# Substitutions in a minibinder against a Solirubrobacterales dehydrogenase

The target was a dehydrogenase from a Solirubrobacterales bacterium, possibly a single domain of it. The site was an exposed strand with its flanking loops and a nearby helix.

Target sequence: MAGAKGEASVWELDRAQRAIARRSAEARATIPDLDLTVEVDMEACLALPDELPCASTALLVRASALALRQLPRANGAYREGRLELYSRVNVGVVLASVETYAIPTVFDADGKSLWELGGEISQLAARAREGELSPPELAGATFTVSNLGPWGIGSSTPLVLAPQAAALSAGAIREIPVIRDGAIVPGHAMTLKLVCDHRILYGAHAAMFLARIKALMERGATPPQPPQPRQGAPASEMP

Starting 70-residue binder: MLTEEEKEKRAKRGVERLEKIAKRLGGKVTLTPLPDGKGSEKDLVISIDEEATEEEWEEIKEAFRDFNNN

Predicted starting complex, target first:
Amino acid sequence: MAGAKGEASVWELDRAQRAIARRSAEARATIPDLDLTVEVDMEACLALPDELPCASTALLVRASALALRQLPRANGAYREGRLELYSRVNVGVVLASVETYAIPTVFDADGKSLWELGGEISQLAARAREGELSPPELAGATFTVSNLGPWGIGSSTPLVLAPQAAALSAGAIREIPVIRDGAIVPGHAMTLKLVCDHRILYGAHAAMFLARIKALMERGATPPQPPQPRQGAPASEMP
Amino acid sequence: MLTEEEKEKRAKRGVERLEKIAKRLGGKVTLTPLPDGKGSEKDLVISIDEEATEEEWEEIKEAFRDFNNN
């Protein structure tokens, strides 16, 4: 019999959709969130060559992976009163379409160039649209990144997926007014939101980690380098 | 730049330091090898009691950096 809402259609969730439902409910029920937000200057990203596929997502994955290598506490998870640290840096990339939700893993992301990451992400995205991702490609992530910018989203709050310590979400690159040398000029920025399991990552850990991601993204394709002593001068302080 | 041989030596030192820490601290720190993953010959999960002191964390952090060649 039809109820007050009219006749209902019943759709069964597939296995991937059921997994999303369970993981989302478990995350909200069990992981105490600490969330932080920064604005990232995206001028260097916009200067990247047009031939680089998935440039902003590739930069985000690279920056995250390098930061995870440098701050091992972020590359872990809380489990039953213990903190786990993982030796590999594997970044899950959320790929979403109208009917598809998948989080394939970019393995050992900290050892890959920006171009390798762009190509790999592009291929994973294409294969996800065709339903061709294999189970090994959907496991093993130690950190998760999503980029909702292509949908025009300004920011979003990611869920931390056990066993992981944090998750990062990026919004759209937006043209905004900025101050440069005392003048208001147009610039481009992206909002990043980091959500952390507060049982393993505290405020200072989370802030240092997110600040490192921001700094690495603002450099674009340029690899980070330590300060160099000047030739012929006494050695200056080094970080 | 480290050669592959130098990277292996640093990783071995890191594992040895982590093993010494785990033995000294008893169950506070345990090491669990993972099946070999792509791109790494030694994959570890380091499990640390949440009550570990800051000094104990610093020891683990230093040894882990050697293992990861940081």
């Amino acid at each position: 019999m039809a109820g007050a809402k009219g006749e209902a259609s019943v759709w069964e969730l597939d296995r991937a959709q059921r997994a999303i439902a369970r993981r989302s409910a478990e995350a909200r029920a069990t992981i105490p969130d600490l969330d932080l937000t920064v604005e990232v200057d995206m001028e260097a990203c916009l200067a990247l060559p047009d031939e680089l596929p998935c440039a902003s997502t590739a930069l985000l994955v690279r920056a995250s992976a390098l930061a995870l290598r440098q701050l091992p506490r972020a590359n872990g998870a809380y489990r039953e009163g213990r903190l786990e640290l993982y030796s590999r840096v594997n970044v899950g990339v959320v790929l979403a379409s109208v009917e598809t939700y998948a989080i394939p893993t970019v393995f050992d992301a900290d050892g890959k160039s920006l171009w390798e990451l762009g190509g790999e992400i592009s291929q994973l995205a294409a294969r996800a649209r065709e339903g061709e991702l294999s189970p090994p490609e959907l496991a093993g992530a130690t950190f998760t990144v999503s980029n909702l910018g292509p949908w025009g989203i300004g920011s979003s709050t990611p869920l931390v997926l056990a066993p992981q310590a944090a998750a990062l979400s990026a919004g759209a690159i937006r043209e905004i007014p900025v101050i440069r040398d005392g003048a208001i000029v147009p610039g481009h920025a992206m909002t990043l939101k980091l959500v952390c399991d507060h049982r393993i990552l505290y405020g200072a850990h989370a802030a240092m980690f997110l600040a490192r991601i921001k700094a690495l993204m603002e450099r674009g394709a340029t690899p980070p380098q330590p300060p160099q002593p000047r030739q012929g001068a006494p050695a200056s302080e080094m970080p | 730049m480290l050669t592959e041989e130098e990277k292996e030596k640093r990783a071995k030192r890191g594992v040895e330091r982590l093993e010494k820490i785990a033995k000294r601290l008893g169950g506070k720190v345990t090491l669990t090898p993972l099946p070999d993953g792509k791109g790494s010959e030694k994959d570890l999960v380091i499990s640390i009691d949440e009550e570990a002191t800051e000094e104990e964390w610093e020891e683990i952090k230093e040894a882990f950096r050697d293992f990861n060649n940081n």

Initially, the binder's second strand paired with target residues L83 to S87, while its second helix lay against R69, P72, R73 and L85. All structures and binding outcomes here were computed, not measured. Each step altered the best design so far, the baseline, and was carried forward only where stated.

## E to D at position 50

Binder loop residue E50 hydrogen-bonded to target Y78 and the G81 backbone. What aspartate produced was weaker predicted binding, with no reliable placement on the target. The shorter side chain may have fallen short of Y78.

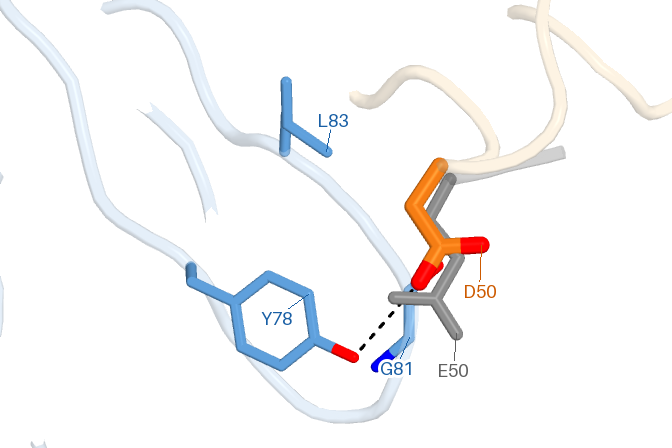
E to D at position 50 near target Y78, G81 and L83, with the old side chain gray, the new orange and target residues blue. These views use one predicted model apiece and draw its polar contacts as dashes; the text counts only contacts that most of the models share.

## I to S at position 46

The binder's I46 paired its backbone with target L85. With serine, the binder was expected to bind far less avidly, and its position became uncertain. A small polar residue probably supported the strand less well than branched, hydrophobic isoleucine.

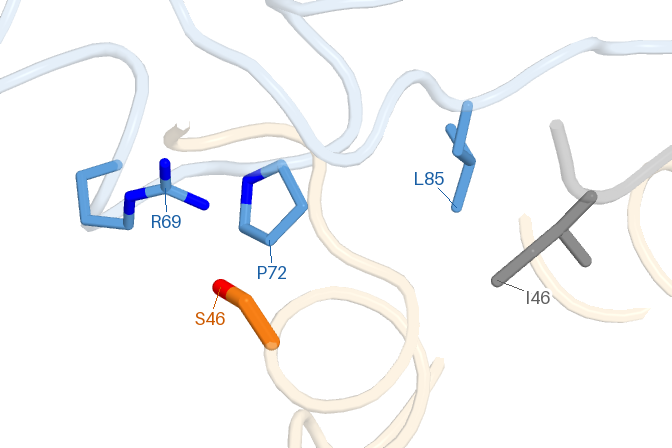
I to S at position 46, laid onto the earlier pose, with target R69, P72 and L85.

## D to E at position 49

Binder loop residue D49 only grazed target G81 and R82. The glutamate variant was modelled as a far worse binder than the baseline and found no convincing orientation. Such slight contacts did not explain so large a loss.

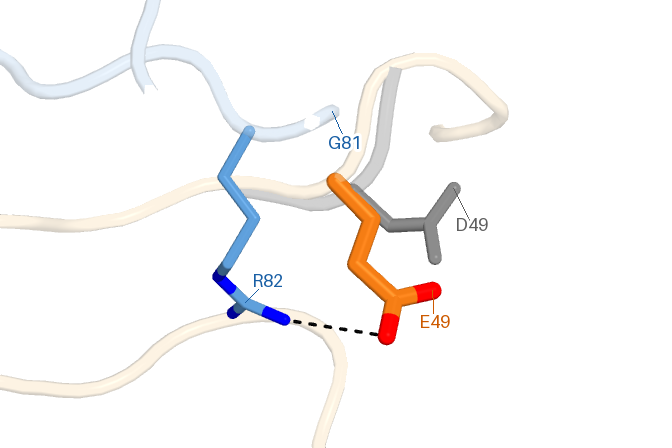
D to E at position 49, with target G81 and R82.

## W to E at position 57

W57, on the binder's second helix, covered target R73, L83 and L85. Glutamate produced weaker predicted binding and an unresolved arrangement. Although it could in principle pair with R73, a carboxylate was probably a poor cover for the leucines.

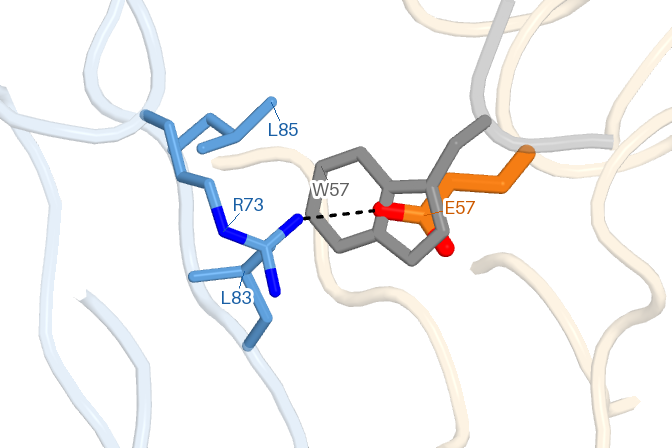
W to E at position 57, with target R73, L83 and L85.

## D to I at position 49

This step returned to binder D49, at the fringe of target G81 and R82. With isoleucine, the binder was expected to bind less avidly. No dependable complex emerged, leaving the cause unclear.

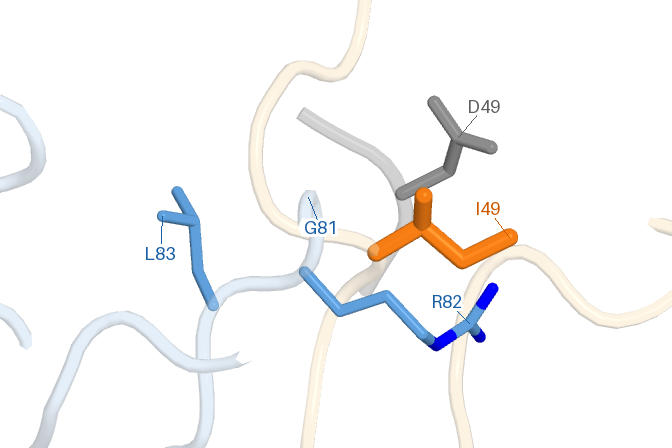
D to I at position 49, laid onto the earlier pose, with target G81, R82 and L83.

## L to F at position 44 and V to L at position 45

In the binder's strand, L44 made backbone hydrogen bonds to target S87, and V45 rested against E84 and Y86. The double variant was predicted to bind about as well as the baseline, which stayed.

Those contacts survived, and F44 also leaned on S87. The binder's helix lost its S87 contacts but gained others at target R69 and D110, so the changes may have cancelled out.

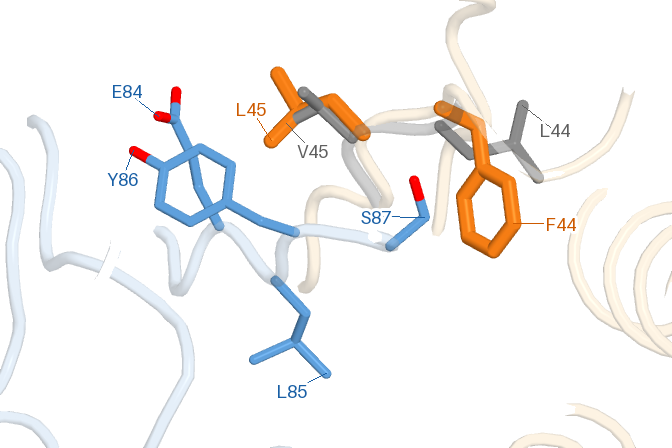
L to F at position 44 and V to L at position 45, with target E84, L85, Y86 and S87.

## I to K at position 46 and F to T at position 67

Binder I46 paired with target L85, and the helix residue F67 lay against S87. Together, the substitutions produced much weaker predicted binding, without a trustworthy placement. A charge in the strand or the loss of the aromatic ring could have been responsible.

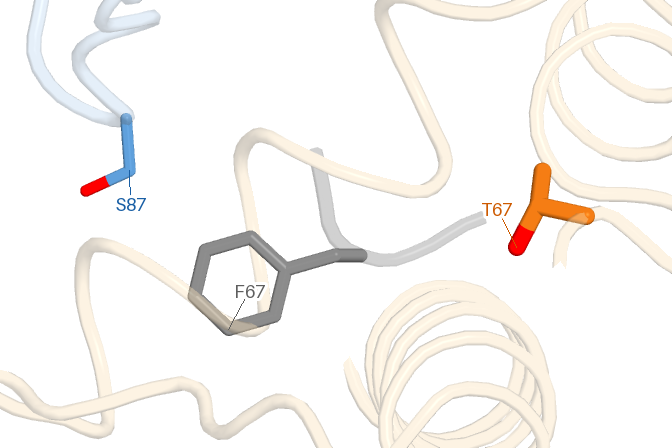
F to T at position 67, laid onto the earlier pose, with target S87.

## I to A at position 48

Just beyond the binder's strand, I48 bonded to the target L83 backbone and nestled against L85. With alanine, the binder was expected to bind far less avidly, and could not be located with confidence. A methyl group probably left too much hydrophobic surface uncovered.

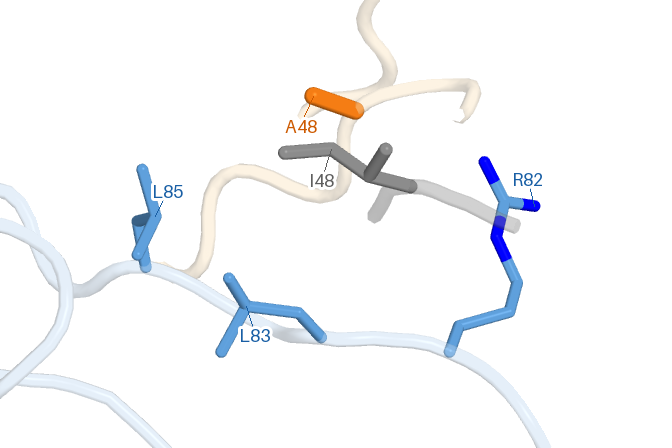
I to A at position 48, with target R82, L83 and L85.

## S to Q at position 47

Binder strand residue S47 held target R82 through side-chain and backbone hydrogen bonds. The glutamine variant was modelled as a far worse binder, with no settled orientation. Its longer side chain may not have reproduced serine's close geometry.

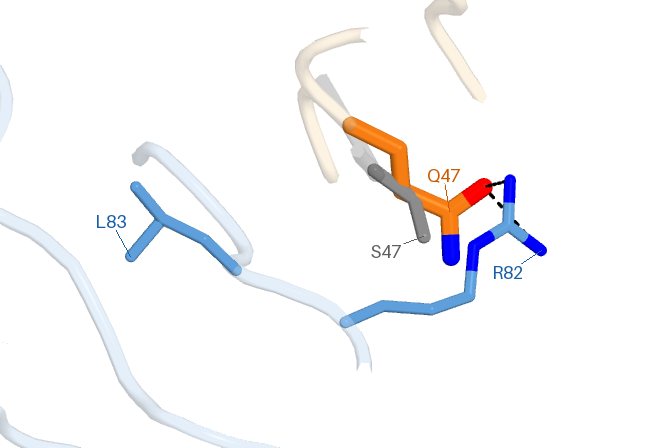
S to Q at position 47, with target R82 and L83.

## K to A at position 42

K42, in the binder's strand, just brushed target S87. Alanine produced tighter predicted binding, and this variant became the baseline.

A42 made no lasting contact itself, but the binder moved. Several backbone bonds to target R82 disappeared, while binder I46 settled against L85, I48 against L83, and E51 formed a salt bridge with R73. Removing a positive charge near an arginine-rich site may have helped.

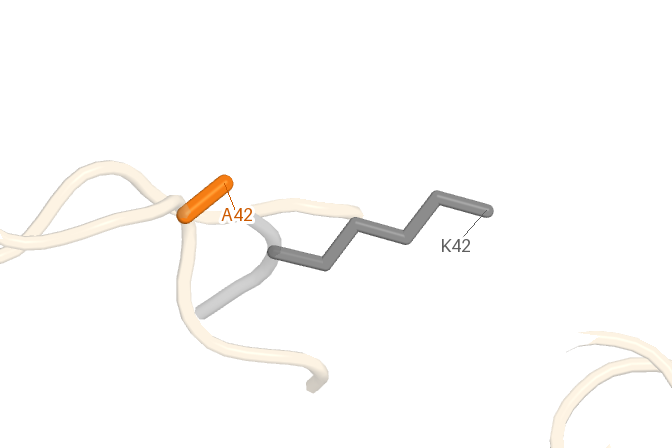
K to A at position 42, with the old binder laid onto the new pose.

## D to V at position 49

In the new baseline, binder D49 lay against target R82. With valine, the binder was expected to bind more avidly, and the substitution was kept.

V49 had no persistent partner, but the strand pairing slid by two residues. Binder A42 replaced L44 opposite target S87, putting L44 opposite L85 and I46 opposite L83, while L34 and E41 reached R88. The gain probably came from this new register. Why valine favored it was unclear, since the similar isoleucine had fared worse, albeit with K42 still present.

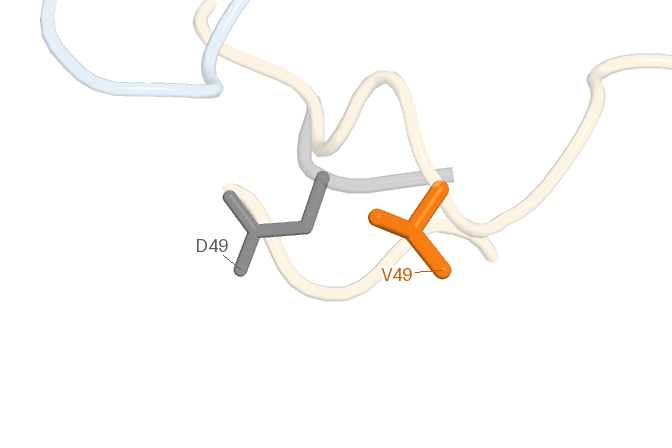
D to V at position 49, with the old binder laid onto the new pose.

## I to T at position 46 and I to V at position 60

Binder I46 now met target L83 with both backbone and side chain, and the helix residue I60 touched P72 and L85. The double variant was predicted to be a far worse binder than the baseline.

T46 kept the backbone bond but lost side-chain contact with L83, and V60 no longer reached L85. Thinner cover over the leucines was the likely cause, though neither substitution was tested alone.

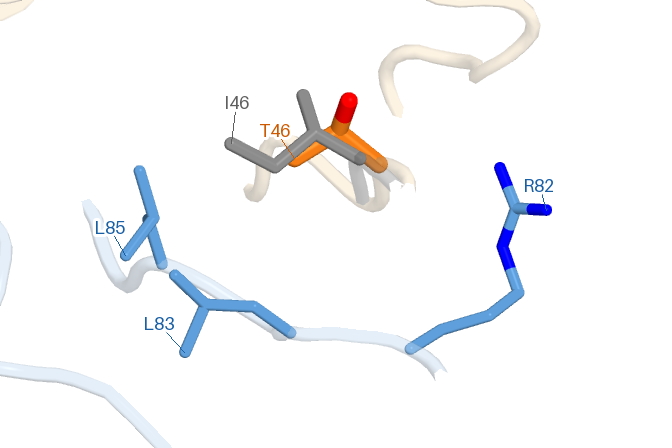
I to T at position 46, with target R82, L83 and L85.

## F to M at position 64

The binder's helix residue F64 spanned target P72, L85, Y86 and S87. What methionine produced was much weaker predicted binding and no credible complex. A flexible chain apparently could not replace the broad, rigid ring.

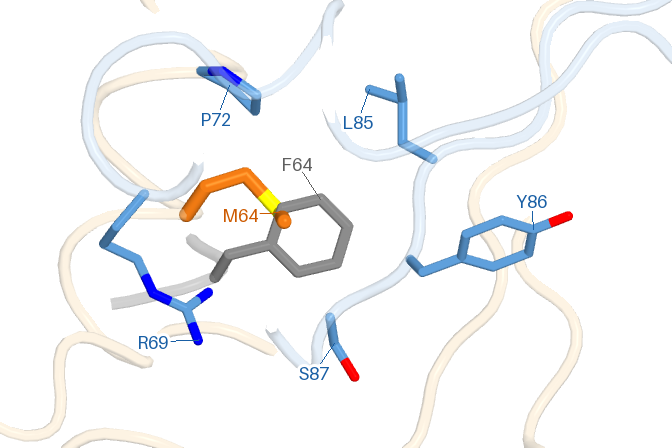
F to M at position 64, with target R69, P72, L85, Y86 and S87.

## E to Y at position 54

E54, on the binder's second helix, had no regular partner on the target. With tyrosine, the binder was expected to bind less avidly.

Y54 found no partner either, yet the strand slipped back, pairing binder L44 with target S87 and parting E41 from R88. That slip may account for the loss, but the contacts did not reveal its trigger.

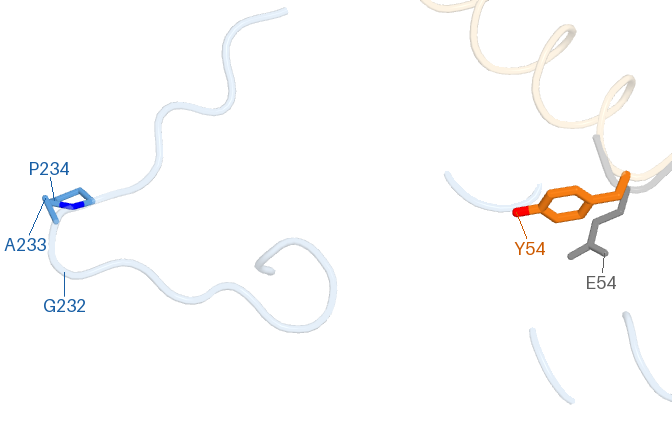
E to Y at position 54, with target G232, A233 and P234.

## F to A at position 67

Binder F67 still lay against target S87. The alanine variant was modelled as a far worse binder than the baseline.

A67 lost that contact, and binder R65 and N70 let go of target R69. A new hydrogen bond from binder D43 to S87 did not compensate. The ring probably helped seat this end of the helix.

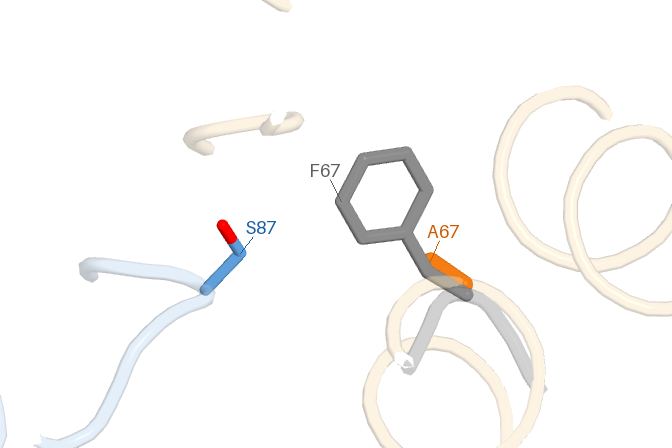
F to A at position 67, with target S87.

## D to G at position 43 and L to F at position 44

Binder D43 touched target Y86, while L44 paired with and rested against L85. The two substitutions produced much weaker predicted binding and an uncertain placement. Glycine may have loosened the strand, or phenylalanine, tolerated in the earlier register, may have been too bulky opposite L85.

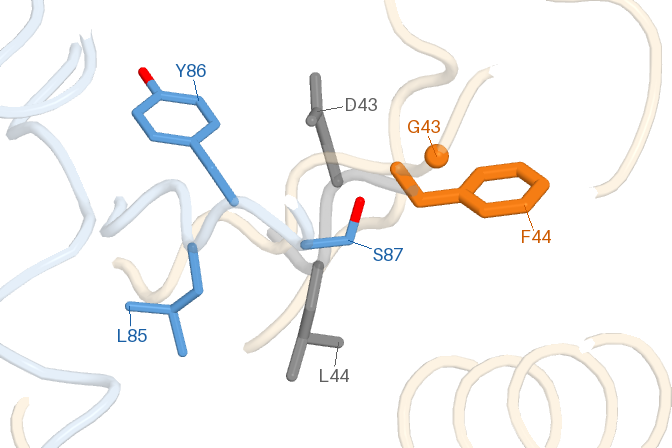
D to G at position 43 and L to F at position 44, laid onto the earlier pose, with target L85, Y86 and S87.

## D to T at position 43 and I to L at position 48

Binder D43 lay beside target Y86, and I48 contacted Y78, G81, R82 and L83. With both substitutions, the binder was expected to bind more avidly, and the pair entered the baseline.

T43 touched E84 as well as Y86, while L48 kept Y78, R82 and L83 but released G81. The binder's helix also lost contacts with target R69. Threonine suits strands and removed a negative charge near E84, and leucine preserved hydrophobic bulk, but their contributions could not be separated.

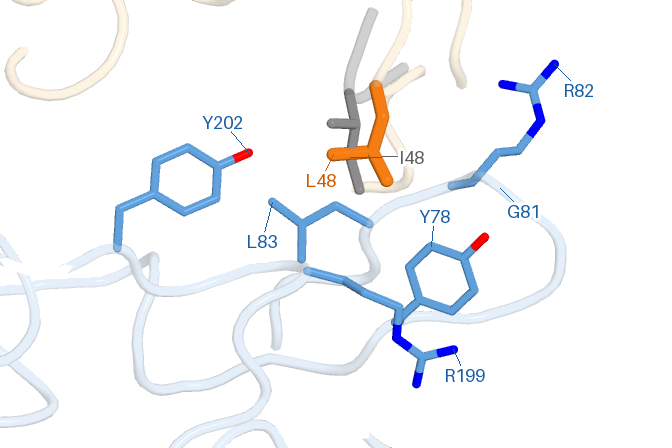
I to L at position 48, with target Y78, G81, R82, L83, R199 and Y202.

## E to D at position 41

Binder strand residue E41 formed a salt bridge with target R88. The aspartate variant was predicted to be a far worse binder than the baseline.

D41 scarcely reached R88, and the strand reverted to pairing binder L44 with target S87. Glutamate's extra length probably helped hold the newer register.

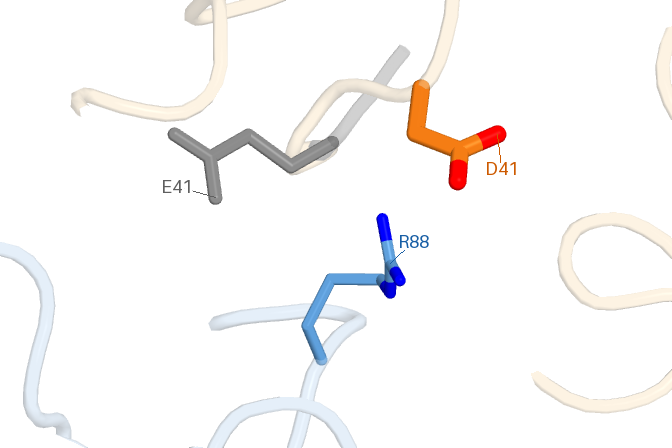
E to D at position 41, with the old binder laid onto the new pose and target R88 drawn.

## The final design and the target's preferences

The best design carried K to A at position 42, D to T at position 43, I to L at position 48 and D to V at position 49. Its interface was confidently modelled, and its predicted binding was far better than at the start.

Final sequence: MLTEEEKEKRAKRGVERLEKIAKRLGGKVTLTPLPDGKGSEATLVISLVEEATEEEWEEIKEAFRDFNNN

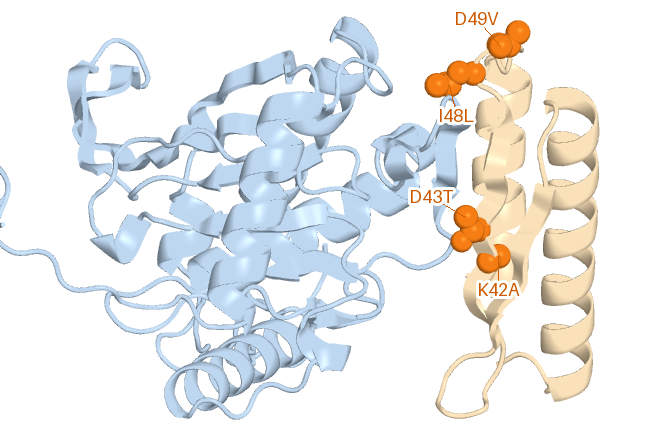
The whole final complex, with the target pale blue, the binder pale orange and side chains that differ from the start as orange spheres.

The predictions favored a strand pairing binder positions 42, 44 and 46 with target S87, L85 and L83, with a glutamate at 41 long enough to reach R88. They favored alanine at 42 and valine at 49, apparently through placement rather than side-chain contact, and threonine at 43 alongside leucine at 48.

Over target P72, L83 and L85, they favored substantial hydrophobic side chains: leucine or isoleucine at binder positions 44, 46, 48 and 60, and aromatic rings at 57 and 64, with another at 67 against S87. They argued against making these residues smaller or more polar, shortening the acid at 41, or pairing glycine at 43 with phenylalanine at 44. Even positions without steady contacts called for care, since changes there could move the whole strand.